Q: The target is staphostatin B from Staphylococcus: MDKININVKYLESLSKAEEELLNHFKGEWISQDDSLSVNIRILFAEPSDLEDIYDIKTISTTDNELTLSQTSTQDFVVCLKKKDLQHISYEVMDIEGIGSSKPYLLEKG

The starting nanobody, numbered sequentially along its chain, is: DVQLVESGGGLVQPGGSLRLSCAASESLIRLQLMAWYRQGPGEQRELVAVIFVLSDTNYADSVKGRFTISRDNAKNMVYLLMSNLRPEDTAVYYCNRGKNDPWGQGTQVTVSS

Here is the predicted structure of the unmutated complex.
């Protein structure tokens, strides 16, 4: 099983509804074939030497969507969508590229 | 910083094949995606192919059906299999996540009769 860590920097300006949506994405999410595990964490303090740190680009409680950009690059975006209490959609979008990944359906681990 | 080393270029006849390799210093899974770019003489660098974390891929229209990107996560390697090569495929080929990361030296592919 391949493992991805996504460390999301907390944003103090979030509304209560936005914070609830962000909290839904926390934890371990596993692909349907068990080949991929995505672990999403929220960082409340300035990281000193962590890798895989992401900034929130957009959050939409209307669309149940969160988009993240890795702090070190602007070449791609991770798009997360809430599907239900136990499932999210995970997609990697190349901003200037020739398309995005397929949306991956992940289940709460 | 990720270190990326391209290899496998060379001189080939039109219609020939080459496999390019890209060695990464870090886990490919952590990188989310990897891509091949190319830059021909006097041209801008262009995106050719991309592979994502579950091995799904996209290609530029100019290479669809002729080029195949793949990877080996255990070896931290990304490959570009180029088939039915044409003179317009002549370029320096680079692997990278995107144009904002540091570029390696690339590998020269020359398609000439």
């Amino acid at each position: 099983m391949d493992k991805i860590n996504i460390n999301v920097k907390y944003l103090e300006s979030l509304s209560k509804a936005e914070e609830e949506l962000l909290n839904h994405f926390k934890g371990e999410w596993i692909s349907q074939d068990d080949s991929l595990s995505v672990n999403i964490r929220i960082l409340f303090a300035e990281p000193s030497d962590l890798e895989d740190i992401y900034d929130i680009k957009t959050i939409s409680t209307t669309d149940n969507e969160l988009t993240l950009s890795q702090t070190s690059t602007q070449d791609f975006v991770v798009c997360l969508k809430k599907k239900d209490l136990q499932h999210i959609s995970y997609e990697v979008m190349d901003i200037e590229g020739i398309g995005s990944s397929k949306p991956y359906l992940l289940e709460k681990g | 910083d990720v270190q990326l080393v391209e290899s496998g270029g060379g001189l080939v006849q039109p219609g020939g094949s080459l496999r390019l390799s890209c060695a990464a210093s870090e886990s490919l899974i952590r990188l989310q995606l990897m891509a091949w770019y190319r830059q021909g003489p006097g041209e801008q660098r262009e995106l050719v192919a991309v592979i994502f974390v579950l091995s799904d891929t996209n290609y530029a229209d100019s290479v669809k059906g002729r080029f195949t990107i793949s990877r080996d996560n255990a070896k931290n390697m990304v490959y570009l299999l180029m088939s039915n090569l044409r003179p317009e495929d002549t370029a320096v080929y680079y692997c990278n996540r995107g144009k904002n990361d540091p570029w390696g030296q690339g590998t020269q592919v020359t398609v000439s009769s």

A: Every structure and binding outcome here is a computed prediction, not a measurement.

Q: The first round is L31→Y + K99→R. L31 in the binder's CDR1 grazes target F76, while K99 in CDR3 has a backbone hydrogen bond to target D75 and a salt bridge to E96. What is the predicted consequence for engagement?

A: Probably weaker engagement, so the start remains the running best. R99 keeps lysine's contacts and adds a salt bridge to target D75, but Y31 finds no steady partner and binder D56 stops resting on target Y104. The contacts don't clearly explain the drop.

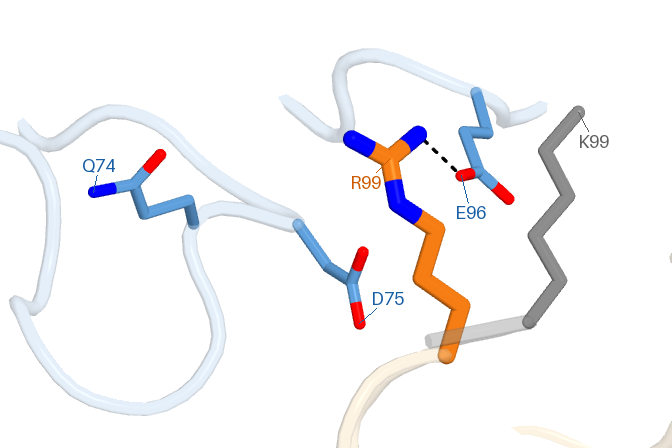
K99→R near target Q74, D75 and E96, with the old side chain gray, the new one orange and target residues blue. Here and below, any dashes link polar atoms that lie close in one sampled model; the discussion ignores those that don't recur across predictions.

Q: Next is R30→F + L31→T + F52→Y + V53→T. R30 forms salt bridges with target E51 and D52, and L31 brushes F76. In CDR2, F52 lies against target V92, S100 and S101, and V53 against I4, L36 and Y104. Does this variant retain less affinity?

A: Yes, far less is predicted, and no reliable binding pose emerges. Losing the charge at 30 or putting a hydroxyl into V53's greasy site could each contribute.

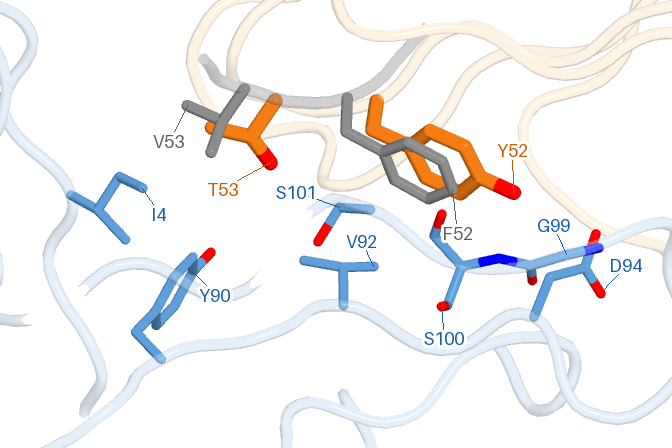
F52→Y and V53→T near target I4, Y90, V92 and S100.

Q: Quick check on F52→H + D56→Y: gain, loss or wash? F52 covers target V92, S100 and S101. D56, also in CDR2, rests on target S101, K102 and Y104, hydrogen bonding to Y104 and the K102 backbone.

A: A large predicted loss, with the binder's placement uncertain. Histidine is more polar than phenylalanine, and tyrosine may be too bulky to reproduce aspartate's short-reach bonding.

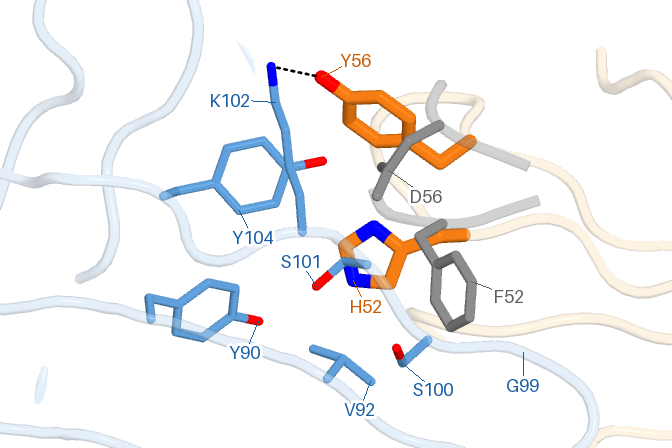
D56→Y and F52→H near target V92, S101, K102 and Y104.

Q: Does L33→I + F52→W + R97→N + K99→Q undermine the running best? L33 in CDR1 touches target F76, and F52 the V92 patch. In CDR3, R97 hydrogen bonds to target Q70, and K99 engages D75 and E96.

A: Yes, severely in the prediction, which yields no trustworthy complex. Stripping positive charge beside an acidic surface is a plausible cause, as is crowding by tryptophan.

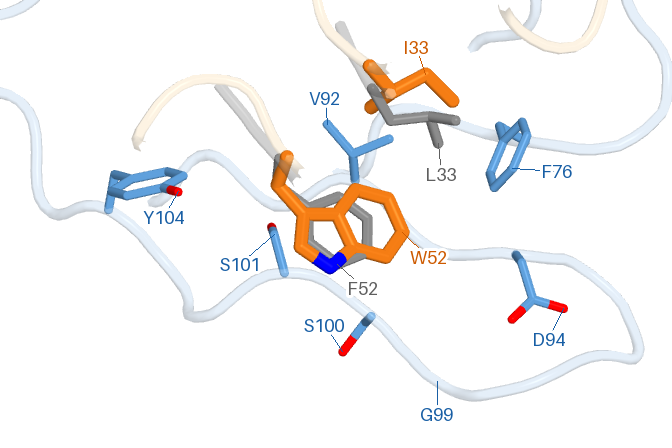
F52→W and L33→I near target F76, V92 and S100.

Q: Would L33→F + L54→A be a step backward? L33 leans on target F76. L54 in CDR2 sits against target L36 and Y104, its backbone hydrogen bonding to Y104.

A: Yes, predicted binding worsens sharply and the pose is unresolved. A ring at 33 may crowd target F76, though neither swap is tested alone.

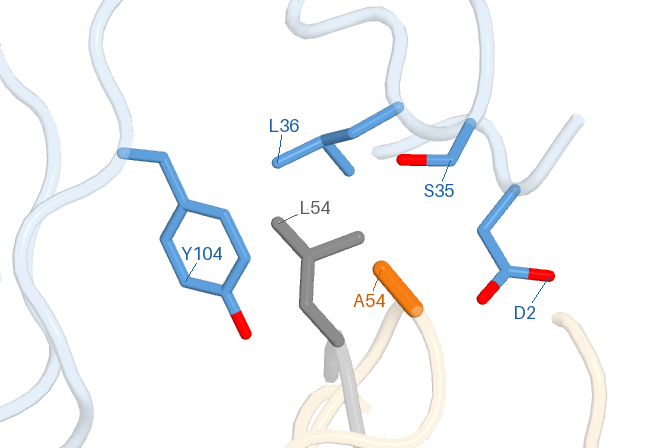
L54→A near target D2, L36 and Y104.

Q: Is R30→S + L33→I + L54→I + N58→E harmful or helpful? R30 pairs with target E51 and D52, L33 meets F76, and L54 meets L36 and Y104. N58 in CDR2 touches target I98 and hydrogen bonds to the S100 backbone.

A: Very harmful, the prediction suggests, with no dependable pose. Removing a positive charge and adding a negative one probably suits this acidic target poorly.

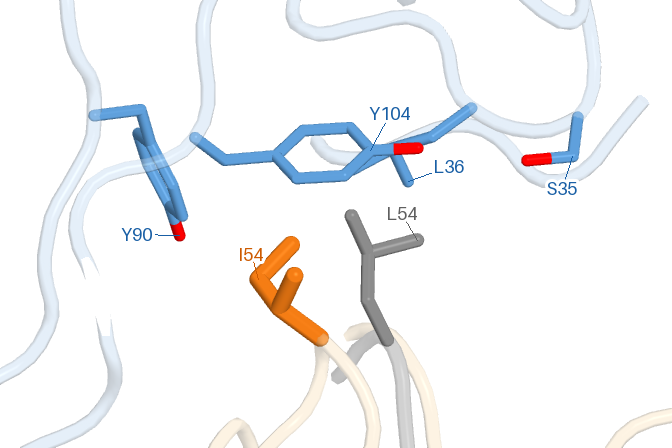
L54→I near target L36, Y90 and Y104.

Q: What should V53→L + D56→N do to engagement? V53 nestles among target I4, L36 and Y104, and D56 bonds to Y104 and the K102 backbone.

A: Probably much weaker engagement, and the binder finds no convincing position. Both swaps look mild, but leucine may overfill valine's space, and asparagine gives up the negative charge beside target K102.

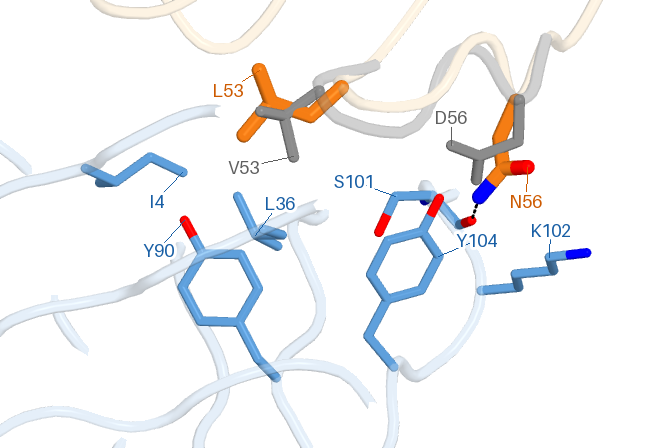
D56→N and V53→L near target I4, L36, K102 and Y104.

Q: Now L31→Y + Q32→N + L54→G + D101→A. L31 grazes target F76. Q32 in CDR1 touches target I4 and F76 and hydrogen bonds to Y54 and Y90. L54 contacts target L36 and Y104, and D101 in CDR3 sits near the like-charged target D75. Does this retain less affinity?

A: No, it is predicted to hold more and becomes the running best. N32 keeps glutamine's contacts and adds target V92, while Y31 only skims I4 and E51. G54's backbone bonds to target D2, and binder V53 takes over the backbone bond to Y104. Glycine may let CDR2 settle differently, and A101 likely relieves repulsion from target D75, but the credit is shared.

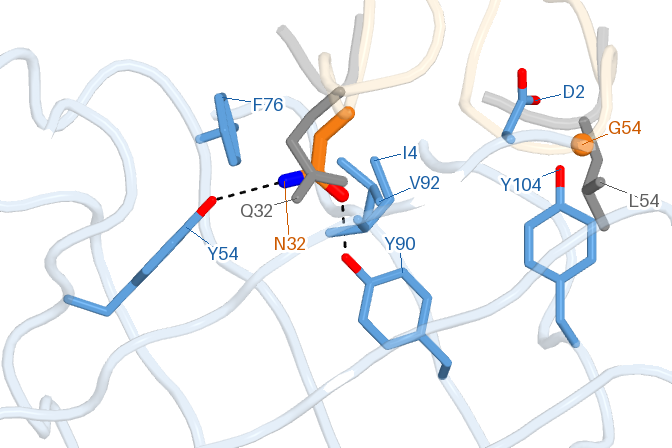
Q32→N and L54→G near target D2, Y54, Y90 and Y104.

Q: N32→R + N58→L: gain, loss or wash? N32 hydrogen bonds to target Y54 and Y90 amid I4, F76 and V92, and N58 bonds to the target's S100 backbone.

A: A heavy predicted loss, without a credible pose. Arginine is probably too long for a site that accepts small amides, and leucine's side chain cannot hydrogen bond.

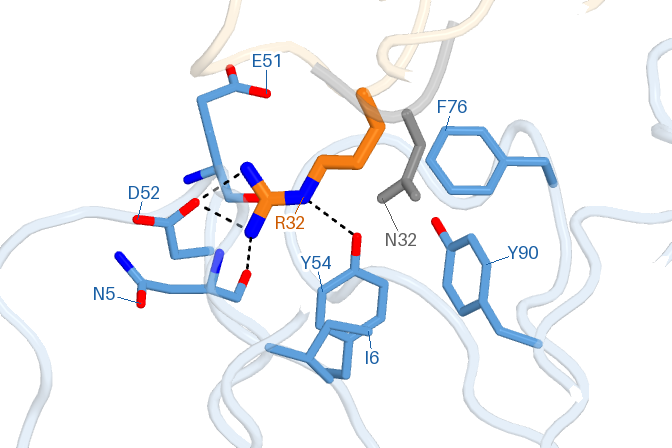
N32→R near target Y54, F76 and Y90.

Q: Does F52→T + R97→K undermine the running best? F52 rests on target V92, S100 and S101, and R97 now has a salt bridge to E51.

A: Yes, the modelled damage is large and the docking uncertain. Threonine likely covers too little of the ring's footprint, and lysine keeps the charge but lacks arginine's broad hydrogen-bonding tip.

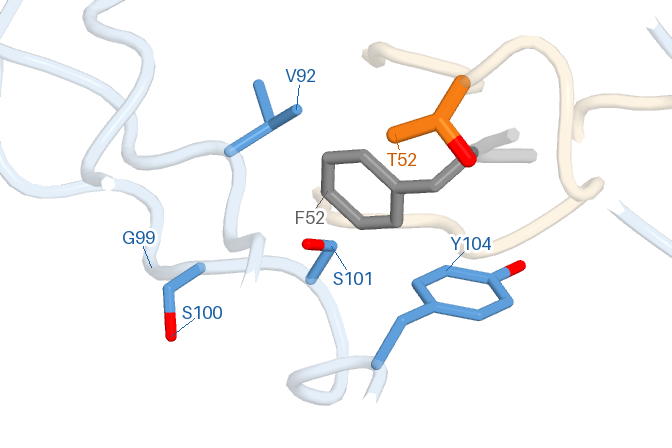
F52→T near target V92, S100 and S101.

Q: Would I29→S + F52→Y be a step backward? I29 in CDR1 touches target K3 and bonds with it backbone to backbone, while F52 occupies the V92 patch.

A: No, more like standing still in the prediction, so the running best stays. S29 keeps the backbone bond and touches target D2. Y52 preserves the ring's contacts and adds hydrogen bonds to the target's G99 and S100 backbone. Tyrosine seems tolerable here, which points toward the other swaps in round two.

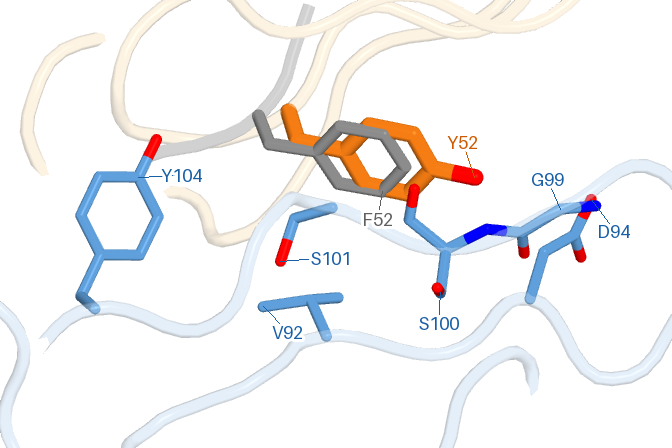
F52→Y near target V92, G99, S100 and S101.

Q: Is I29→L + R97→Q harmful or helpful? I29 has its side-chain and backbone contacts with target K3, and R97 its salt bridge to E51.

A: Strongly harmful, by the prediction. L29 touches target D2 but loses the backbone bond to K3, Q97 merely brushes T73, and binder V53 slips off target D2 and I4. Losing anchors in both CDR1 and CDR3 probably loosens the fit.

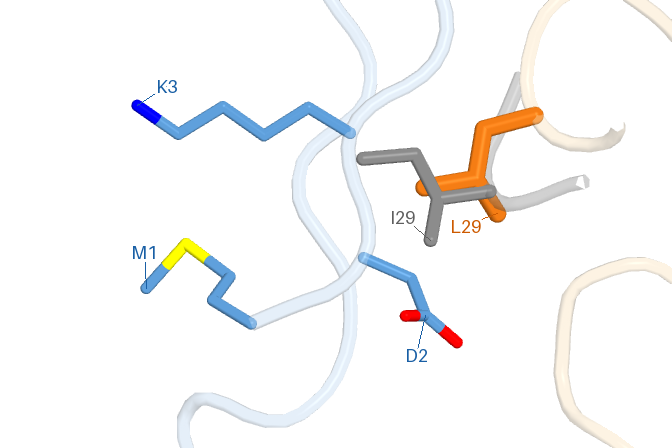
I29→L near target M1, D2 and K3.

Q: What consequence is expected from I29→S + L33→N? I29 pairs with target K3, and L33 rests on F76.

A: Probably stronger engagement, making this the running best. S29 keeps the K3 backbone bond and touches target D2, and N33 still meets F76. Binder L47 and V50 now reach target F76 as N32 leaves it, and framework Y37 hydrogen bonds to target D75. Asparagine may let F76 settle against more of the binder, though its effect isn't isolated.

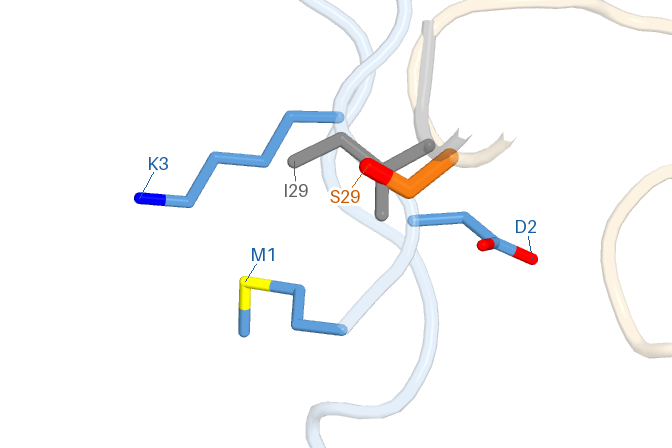
I29→S near target M1, D2 and K3.

Q: Take Y31→H + N32→R + R97→L + A101→G. Y31 skims target I4, and N32 bonds to Y54 and Y90. R97 now lies against target T73, and A101 bonds backbone to backbone with S72. Does this retain less affinity?

A: Yes, much less is expected, and no clear pose survives. Arginine at 32 may again be too large, and leucine at 97 removes a charged, polar group from beside a polar target loop.

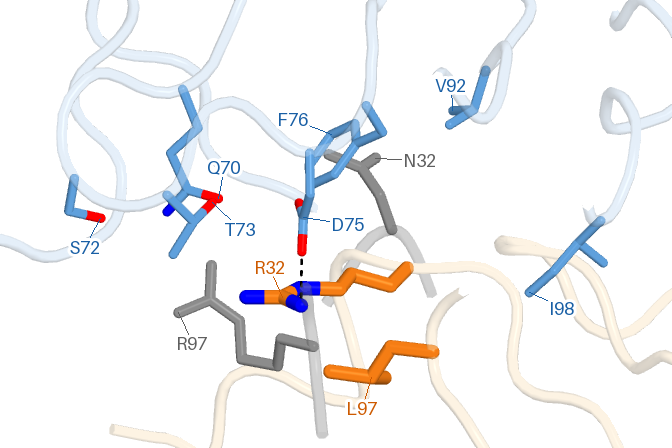
N32→R and R97→L near target S72, T73, F76 and V92.

Q: F52→L + D56→Q: gain, loss or wash? F52 now touches target F76 as well as V92, S100 and S101. D56 lies against target K102 and bonds to its backbone.

A: A steep computed loss, with no pose to trust. Leucine lacks the flat ring, and glutamine is longer than aspartate and uncharged, so either could spoil CDR2's fit.

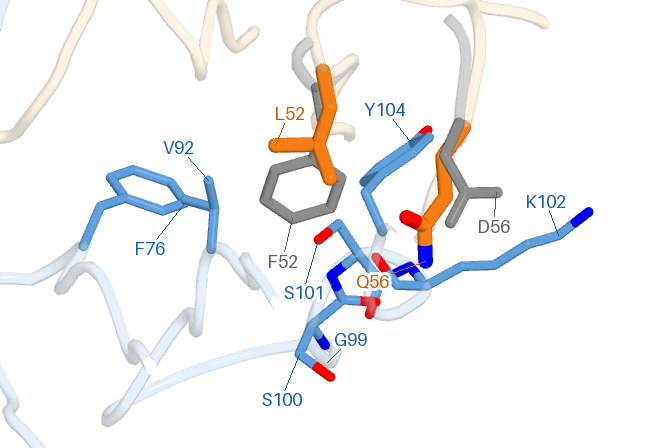
D56→Q and F52→L near target F76, V92 and K102, with the variant laid onto the earlier design's pose.

Q: Does S29→P + Y59→F undermine the running best? S29 touches target D2 and pairs with the K3 backbone, while Y59 in CDR2 hardly reaches target I98.

A: Yes, badly in the model, which cannot place the binder reliably. Proline is the likelier cause, since it lacks a backbone NH and could distort the pairing with target K3.

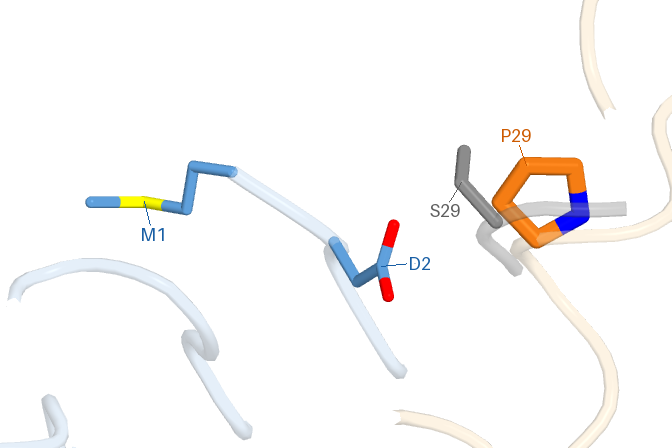
S29→P near target M1 and D2.

Q: Would S29→W + V50→Y be a step backward? S29 sits by target D2 and K3, and V50 in CDR2 touches target F76 and I98.

A: Yes, predicted binding falls a long way and the arrangement is uncertain. Both swaps put large rings where small residues fit, so crowding is a reasonable guess.

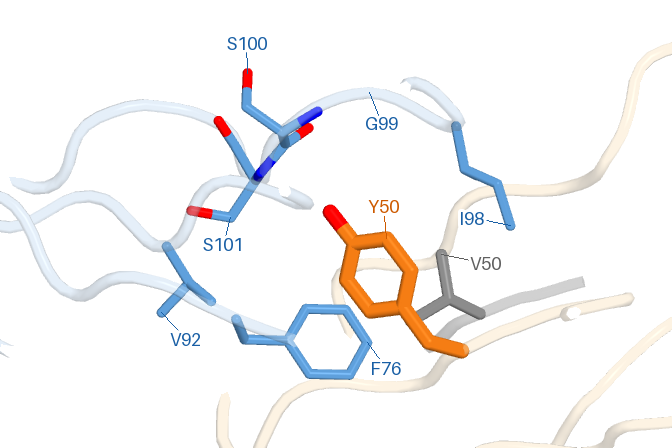
V50→Y near target F76, V92 and I98.

Q: Is Y59→L + K99→R harmful or helpful? Y59 grazes target I98. K99 rests on target D75, bonds to it through the backbone and has a salt bridge to E96.

A: Helpful, according to the prediction, and it becomes the running best. Both new residues keep their predecessors' contacts. Binder A35 gains target F76 and binder N73 bonds to target D2, while binder N100 loses a bond to target Q74. The cause is unclear, and K99→R also featured in round one's decline, so its value may depend on the accompanying swaps.

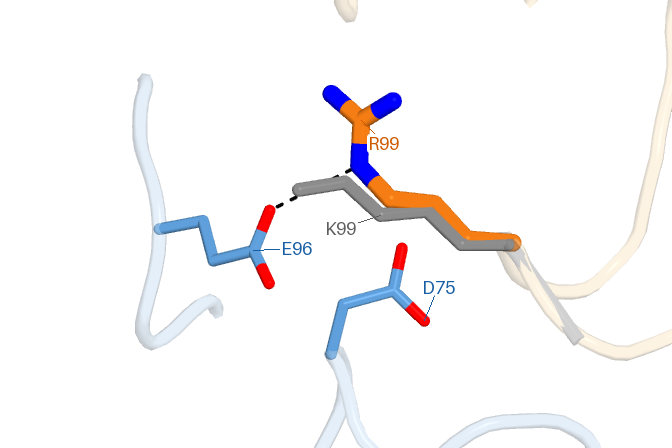
K99→R near target D75 and E96.

Q: Which design is best overall?

A: That one, with a confidently modelled interface and far better predicted binding than the start. It carries I29→S + L31→Y + Q32→N + L33→N + L54→G + Y59→L + K99→R + D101→A: DVQLVESGGGLVQPGGSLRLSCAASESLSRYNNMAWYRQGPGEQRELVAVIFVGSDTNLADSVKGRFTISRDNAKNMVYLLMSNLRPEDTAVYYCNRGRNAPWGQGTQVTVSS

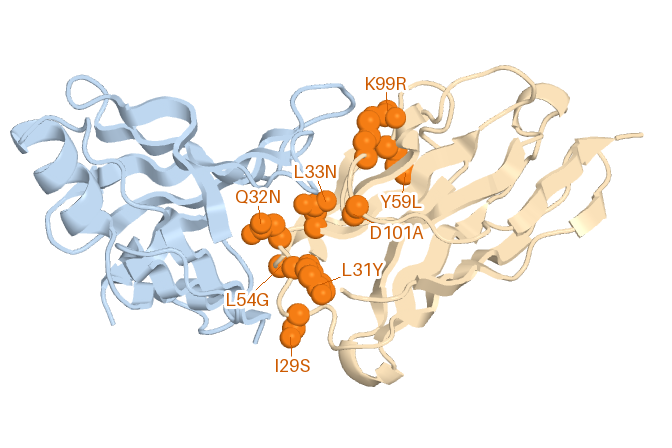
The final complex, with the target pale blue, the binder pale orange and side chains that differ from the start as orange spheres.

Q: What does this target want from a binder?

A: The predictions favor a snug hydrophobic center. Binder A35, L47, V50 and F52 gather around target F76, while V53 fits against target I4, L36 and Y90. Position 52 suits phenylalanine or tyrosine, and 50 and 53 appear to suit compact valines.

Around that center they favor small residues and hydrogen bonds. Binder N32 bonds to target Y54 and Y90, N33 sits beside F76, and D56 and N58 grip the backbone of the target's G99 to K102 loop. Backbone bonds link binder S29 to target K3, G54 to D2, and N100 and A101 to S72.

At the rim they favor positive charge, with binder R30 facing target E51 and D52, R71 facing D2, and lysine or arginine at 99 facing E96. They also favor keeping binder R97, by target S72 and T73, and a neutral residue at 101.

They disfavor proline at binder position 29, bulky side chains at 29, 32, 33 and 50, and replacing R30, V53, D56, N58 or R97. Because swaps always come in groups, each of these preferences is an inference.